User: How can a small binder grip a site that mixes acidic side chains, aromatic rings and exposed loop backbone? My target is D-aminoacyl-tRNA deacylase from Leptotrichiaceae, and the minibinder has 75 residues.

Target sequence: MKIIIQKVNFAKIFVNEKFKGEIGTGIVAYVGISNEDTEKDINFCIDKLINLRIFNDENNKMNLSLKDVNGELLVVSNFTIYGNTKKGRRPSYTDSAPAEKAYKIYDLFLKKLEEVDTRVETGEFGEYMKIVSENDGPVNLIIDSQ

Starting binder: MTAAEEILAGARDFVELFFGEYYRRHGRTPEEAAESTRRLFINDKLTDNDELTEADKRRILVYADRLIAEARAAQ

Computed backbone of the complex, before any changes:
């Protein structure tokens, strides 16, 4: 599983041109799902989302987690994260899980996030989405469970 | 089995999952769920699939469109 994360002051999501949800201070997470992903990959990535120390403390040091700042999550399913750009100008997506597996893993990921005391906003699987955010820092990381 | 045969064999389960279980349960009308299911099927199975001929893509889409129409009519 690969997740691109962005530390944000806010983010808004639109699904098929309609406003769906918004977060304040927190993380936008673009979740890419591979053929090899299992529950172990989900648990690893959720632990990183909640516990990575990327938020500033009172001394402007990145010592606080999303949990420590009562931050919010915007979680977006995004198959293009597994885009292979090594050949030609057209990305290949063969490393991304097919939609059926990707949906099952994504649904389990969201269900496990419900067990965490964190406000979560989501997109809609397989739909066209627009995201508007203010990156803070910026702080952008790749979580890779493989 | 060929890539075309695998996609055809799985198409009914795909439509049941995304039309029935996902899009319809998330408040889509039958028409909206059909559009979203069709778009997802094209993007996931057909778009940039180098294992398929253009004739295979057309044949697969005709079959998928029939399955989606059946699912919509059953509503």
């Amino acid at each position: 599983m690969k997740i691109i994360i962005q530390k944000v002051n806010f983010a808004k999501i639109f699904v098929n041109e309609k406003f769906k949800g918004e977060i304040g201070t927190g993380i936008v997470a673009y979740v890419g799902i591979s053929n090899e992903d299992t529950e172990k990959d989900i648990n690893f990535c959720i632990d990183k989302l909640i516990n990575l120390r990327i938020f500033n403390d009172e001394n402007n040091k990145m010592n606080l987690s999303l949990k420590d700042v009562n931050g919010e999550l915007l979680v977006v399913s995004n198959f293009t994260i597994y885009g292979n750009t090594k050949k030609g100008r057209r990305p290949s997506y063969t490393d991304s899980a097919p939609a059926e597996k990707a949906y099952k893993i994504y649904d389990l990921f969201l269900k496990k996030l419900e067990e965490v005391d964190t406000r979560v906003e989501t997109g809609e699987f397989g739909e066209y989405m627009k995201i508007v955010s203010e990156n803070d820092g910026p702080v952008n990381l790749i979580i890779d469970s493989q | 089995m060929t890539a075309a045969e695998e996609i055809l064999a799985g198409a009914r389960d795909f439509v049941e999952l995304f039309f029935g279980e996902y899009y319809r349960r998330h408040g889509r009308t039958p028409e909206e769920a059909a559009e979203s299911t069709r778009r997802l099927f094209i993007n996931d199975k057909l778009t940039d699939n180098d294992e398929l001929t253009e004739a295979d893509k057309r044949r697969i889409l005709v079959y998928a469109d029939r399955l989606i129409a059946e699912a919509r009519a059953a509503q």

Expert: It has to cover nonpolar surface while finding partners for the polar groups it takes out of water. All structures here, and all gains, losses and neutral effects, are computed rather than measured.

At the start, the binder's first helix lays Phe14, Leu17, Phe18 and Tyr22 over a patch formed by target Ala99, Glu100, Tyr103 and Phe125. Its second helix and loops supply salt bridges to target Arg90, Glu100, Glu124 and Glu127. Each design is compared with the template, meaning the best design so far.

User: What does Asp44→Trp do in the binder's second helix?

Expert: The modelled interface deteriorates sharply. Asp44 rests against target Pro98 and Ala99 and hydrogen-bonds to the latter's backbone. With tryptophan, the binder cannot be placed reliably, perhaps because the bulky ring neither fits there nor replaces that bond.

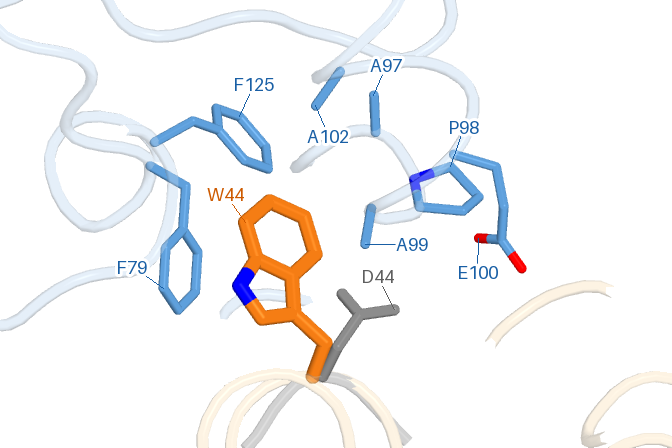
Asp44→Trp near target Pro98, Ala99 and Glu100, with the old side chain gray, the new one orange and target residues blue. Each close-up shows one of several predicted models, with close polar atoms joined by dashes; only those that persist from model to model count as bonds in the text.

User: And Phe18→Asp, in the first helix?

Expert: Again the modelled interface deteriorates greatly. Phe18 nestles among target Ala99, Glu100, Tyr103 and Phe125, whereas the aspartate design has no dependable pose. Burying a carboxylate beside aromatic rings and another acid is probably costly.

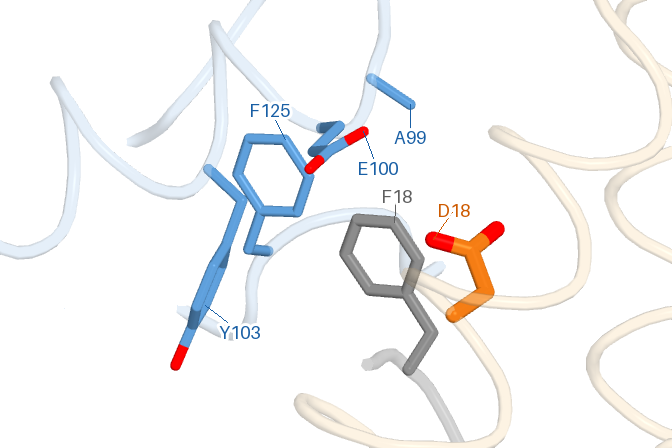
Phe18→Asp among target Ala99, Glu100, Tyr103 and Phe125.

User: What about Lys45→His, in the second helix?

Expert: It brings a large deterioration of the modelled interface. Lys45 forms a salt bridge with target Glu100. Histidine is shorter and mostly uncharged, which may explain why the binder's placement becomes uncertain.

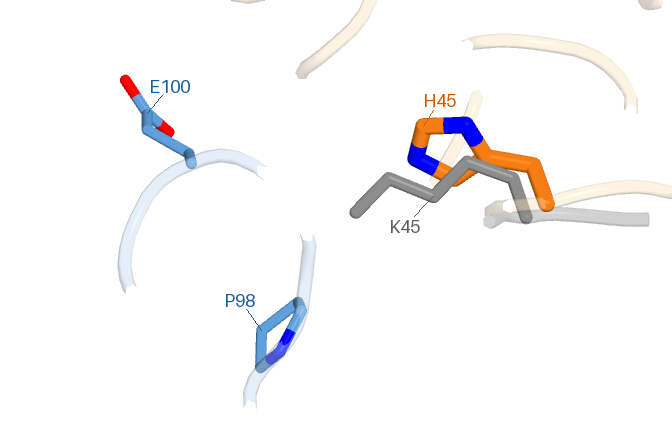
Lys45→His beside target Pro98 and Glu100.

User: How does Asn43→Arg fare on the same helix?

Expert: The modelled interface improves, and this design becomes the template. Asn43 has no lasting contact, but arginine reaches target Phe79 and Gly126 and hydrogen-bonds to the glycine's backbone. Its length and donor groups seem suited to that gap.

The first helix adjusts too. Binder Glu21 gains packing and a hydrogen bond with target Tyr103, binder Tyr22 shifts its packing from target Tyr103 and Phe125 to Glu127, and binder Tyr23 loses its bond to the target's Phe125 backbone.

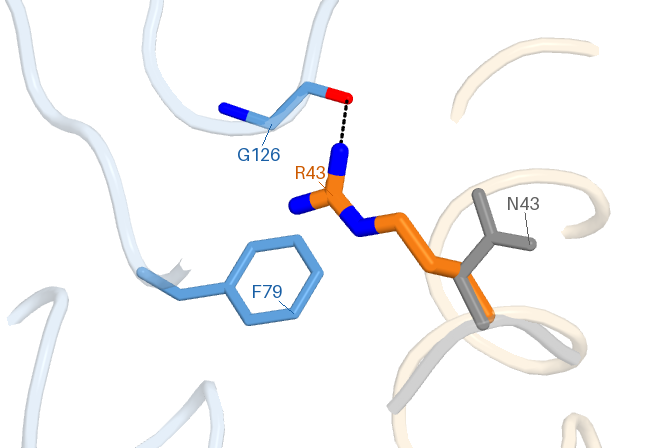
Asn43→Arg with target Phe79 and Gly126.

User: Suppose Arg28→His, Leu40→Asn and Lys45→Gly come together?

Expert: The modelled interface deteriorates severely, leaving no trustworthy pose. In the template, the binder's loop residue Arg28 pairs with target Glu124 and Glu127, Leu40 touches target Ala99, and Lys45 pairs with target Glu100. Charge and nonpolar surface go at once, and glycine may loosen the helix, so the blame cannot be assigned.

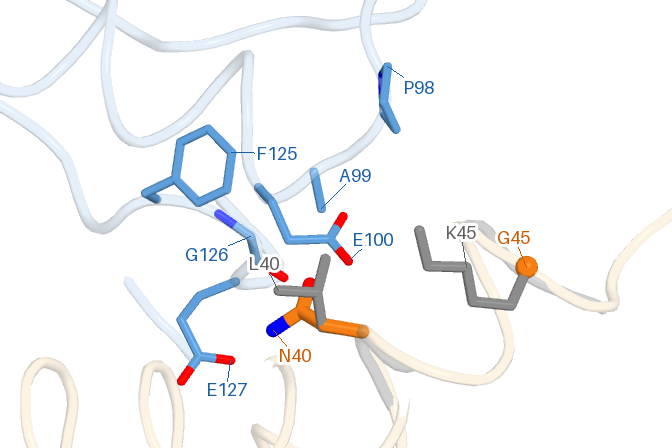
Leu40→Asn and Lys45→Gly, laid onto the earlier design's pose, near target Ala99, Glu100 and Phe125.

User: What happens with Lys45→Phe alone?

Expert: The modelled interface deteriorates steeply, and no reliable arrangement emerges. Like histidine, phenylalanine replaces the partner of target Glu100 with a ring, suggesting that this position needs a flexible, positive side chain.

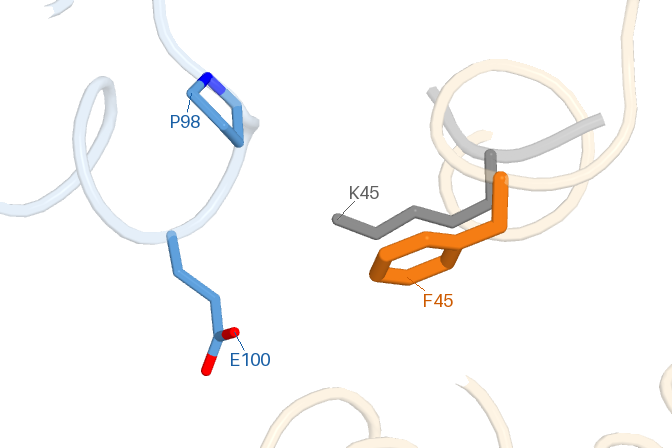
Lys45→Phe next to target Pro98 and Glu100.

User: And Phe18→Met?

Expert: A large deterioration of the modelled interface follows. Methionine still meets target Tyr103 and Phe125 but no longer Ala99 or Glu100. Binder Arg25 also loses its hydrogen bond to target Tyr103, and Asp44 its contact with target Pro98. Being nonpolar is apparently insufficient without the ring's breadth.

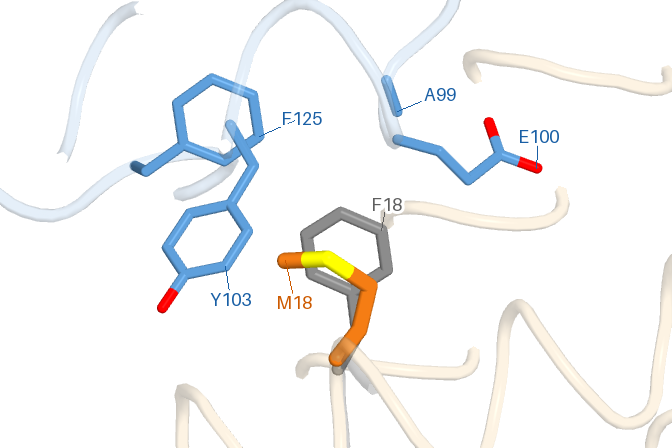
Phe18→Met amid target Ala99, Glu100, Tyr103 and Phe125.

User: What comes of combining Arg25→His, Arg39→Lys and Arg43→Trp?

Expert: Together they make the modelled interface deteriorate sharply. His25 loses arginine's hydrogen bond to target Tyr103 and salt bridge to target Asp107. Lys39, though positive, drops the bridge to target Glu127. Trp43 keeps target Phe79 but not Gly126, and binder residues 21 to 23 revert to their starting contacts. Arginine's reach may matter at each position, but none is isolated here.

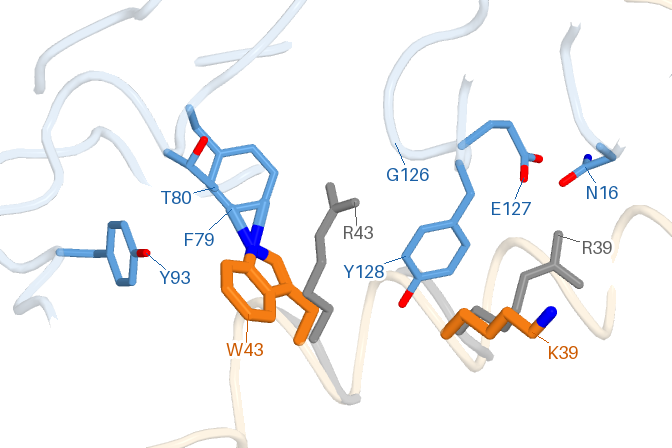
Arg43→Trp and Arg39→Lys near target Phe79, Gly126 and Glu127.

User: How about Asp44→Ser?

Expert: The modelled interface deteriorates. Serine only grazes target Ala99, without the backbone bond or the contact with target Pro98. Binder Leu40 slips off target Ala99 and Arg43 off target Phe79, although Arg28 gains packing against target Glu127. Removing a negative charge near target Glu100 apparently cannot repay these losses.

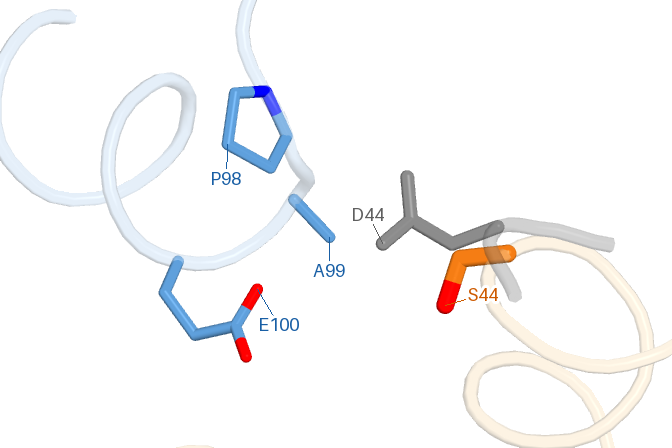
Asp44→Ser beside target Pro98, Ala99 and Glu100.

User: What does His26→Tyr do, late in the first helix?

Expert: It improves the modelled interface and joins Arg43 in the template. Tyrosine still leans on target Glu124 and adds a hydrogen bond to the backbone of target Phe125. The longer side chain plausibly reaches a partner that histidine cannot.

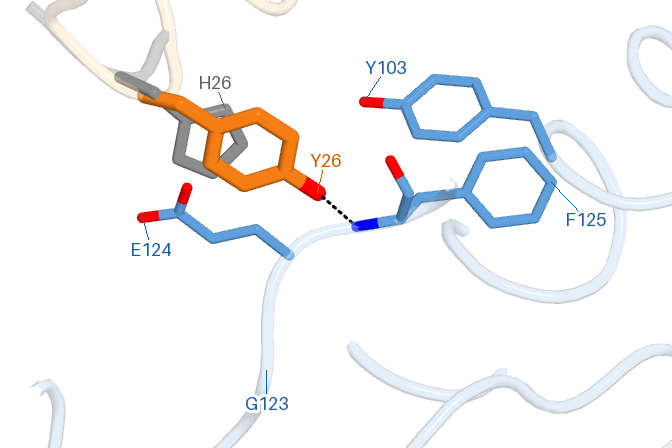
His26→Tyr with target Glu124 and Phe125.

User: And Glu21→Ala on that helix?

Expert: The modelled interface is essentially unchanged, so the template keeps Glu21. Alanine still touches target Tyr103 but cannot hydrogen-bond to it, which suggests that this bond adds little overall.

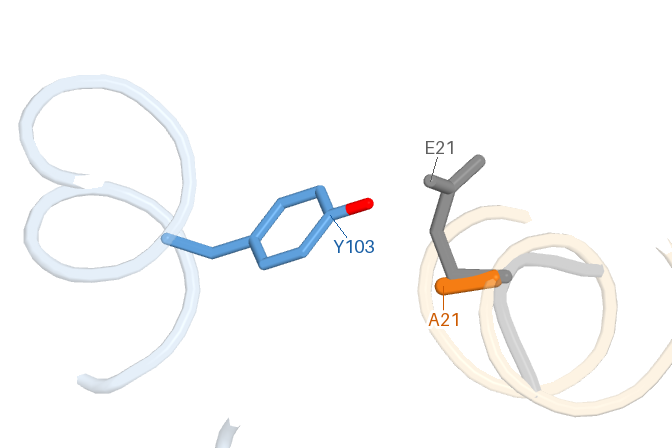
Glu21→Ala beside target Tyr103.

User: What about Phe14→Ile, Tyr22→Phe and Arg43→Lys together?

Expert: The modelled interface deteriorates greatly. Ile14 keeps its contact with target Glu100, Phe22 with target Glu127, and Lys43 with target Phe79. However, position 22 loses its backbone hydrogen bond to target Phe125, and position 43 its bond and packing with target Gly126. Binder Leu40 also trades target Ala99 for Gly126. The missing bonds are a plausible cause, though the substitutions cannot be separated.

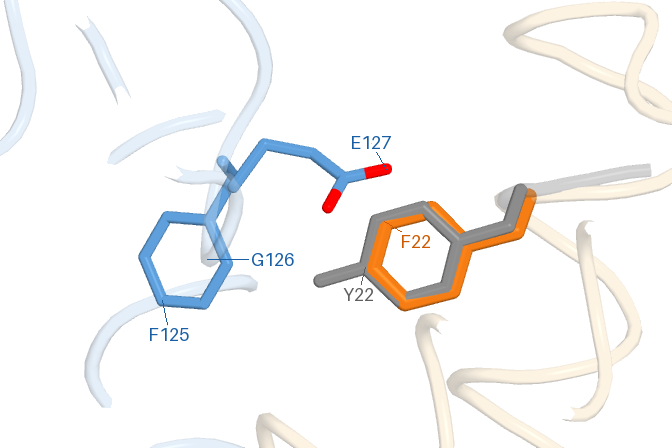
Tyr22→Phe near target Phe125, Gly126 and Glu127.

User: How does Arg28→Tyr turn out?

Expert: There is a severe deterioration of the modelled interface. Tyrosine touches and hydrogen-bonds to target Glu124 and Glu127, but the salt bridges are gone. Binder Glu21 also leaves target Tyr103, and Tyr22 shifts its packing from target Glu127 to Phe125. These acids seem to need a countercharge.

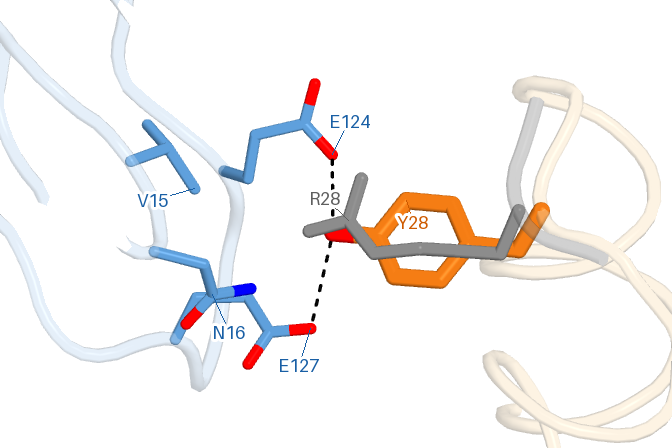
Arg28→Tyr with target Glu124 and Glu127.

User: And a design with Leu17→Lys, Arg28→Asn and Asp44→Phe?

Expert: Its modelled interface deteriorates heavily, with no credible placement. It puts a charge where Leu17 lies against target Glu100 and Tyr103, removes the countercharge for target Glu124 and Glu127, and gives up the group that bonds to target Ala99. Any of these could contribute.

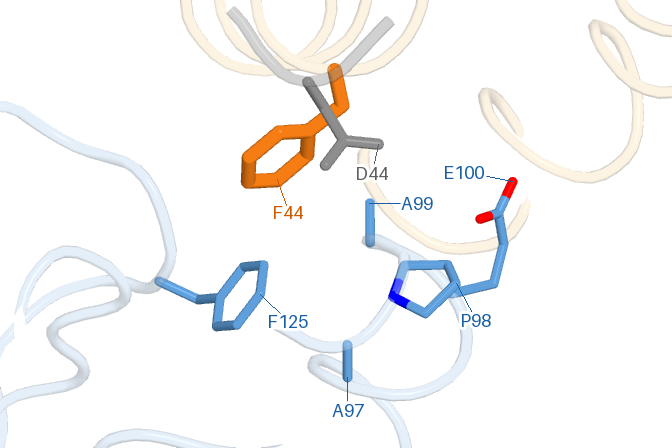
Asp44→Phe near target Pro98, Ala99 and Glu100.

User: What does Asp44→Ser do now that the template carries Tyr26?

Expert: The modelled interface deteriorates, as before. Serine merely brushes target Ala99 and lacks the backbone bond, while binder Leu40 and Arg43 again lose target Ala99 and Phe79, respectively. Aspartate may help seat this whole stretch of helix.

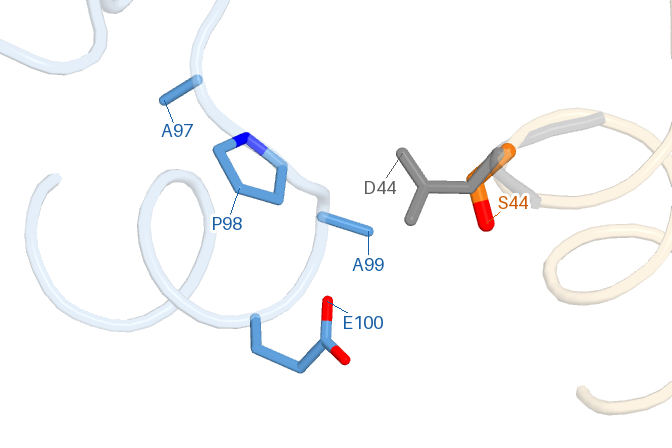
Asp44→Ser alongside target Ala97, Pro98, Ala99 and Glu100.

User: And Arg43→Ser?

Expert: Here the modelled interface deteriorates. Arginine's contacts with target Phe79 and Gly126 vanish, and serine makes no persistent ones. Like the starting asparagine, it is probably too short.

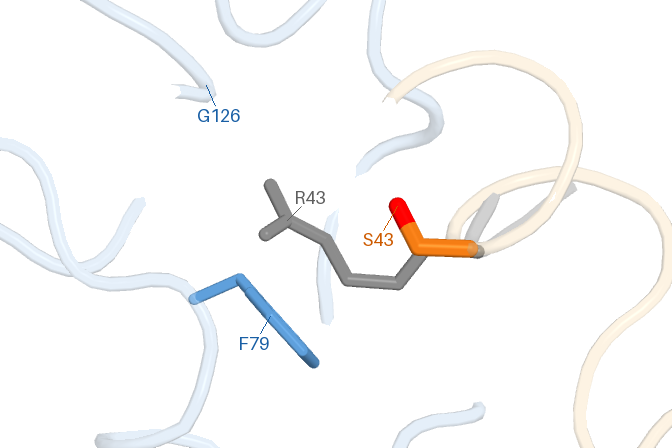
Arg43→Ser near target Phe79 and Gly126.

User: What follows from Glu21→Val, Arg28→Lys and Arg58→Glu?

Expert: The modelled interface improves, and all three enter the template. Val21 rests on target Tyr103 without glutamate's hydrogen bond. Lys28 preserves the salt bridges to target Glu124 and Glu127 and adds packing against the latter. Binder position 58, in the third helix, has no stable contact before or after. The contacts do not reveal which substitution is responsible.

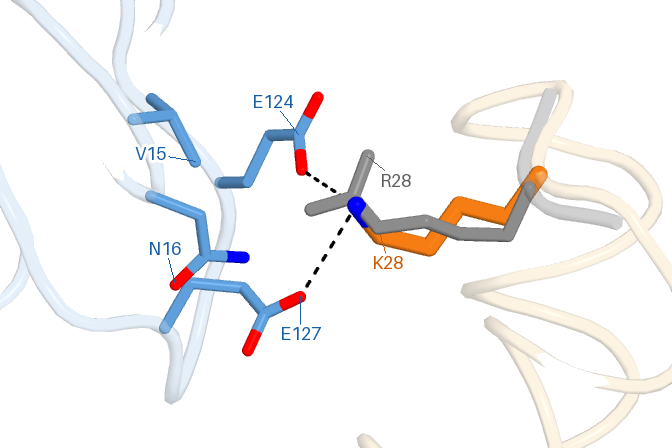
Arg28→Lys beside target Glu124 and Glu127.

User: What about Asp44→Arg?

Expert: The modelled interface deteriorates, so Asp44 stays. Arginine touches target Phe79 and Ala99 and bonds to the backbone of target Ala97 instead of Ala99. Meanwhile, binder Leu17, Leu40 and Arg43 lose packing against target Tyr103, Ala99 and Gly126, respectively. The new contacts seem to come at the expense of existing ones.

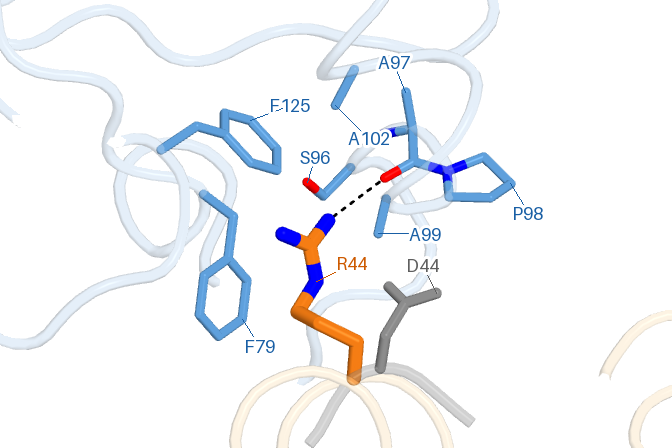
Asp44→Arg among target Phe79, Ala97 and Ala99.

User: Which design ranks highest overall?

Expert: The one carrying Glu21→Val, His26→Tyr, Arg28→Lys, Asn43→Arg and Arg58→Glu. Its modelled interface is greatly improved over the start and is predicted with confidence.

Its sequence: MTAAEEILAGARDFVELFFGVYYRRYGKTPEEAAESTRRLFIRDKLTDNDELTEADKERILVYADRLIAEARAAQ

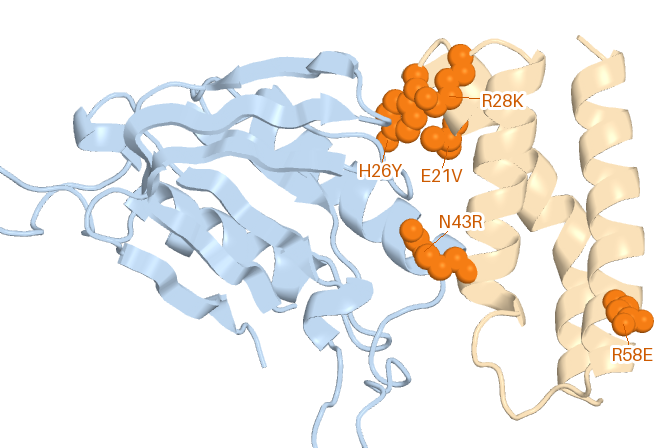
The whole final complex, with the target pale blue, the binder pale orange and side chains that differ from the start as orange spheres.

User: So what does this target want from a binder?

Expert: The predictions favor a nonpolar center with phenylalanine at binder position 18, spanning target Ala99, Glu100, Tyr103 and Phe125. Beside it, position 21 tolerates a small nonpolar residue against target Tyr103.

Around that center, they favor positive side chains facing the acids: lysine or arginine at 28 for target Glu124 and Glu127, and Lys45 for target Glu100. They also favor hydrogen bonds to the target's backbone, from binder Tyr26 to Phe125, Arg43 to Gly126, and Asp44 to Ala99. Binder Phe14, Leu17, Tyr22, Arg25, Arg39 and Leu40 look worth keeping, although they change only in combinations.

The predictions argue against replacing the ring at 18, neutralizing 28 or 45, or shortening 43. They also disfavor exchanging Asp44 for serine, arginine or an aromatic residue, even though it sits near a like charge on the target.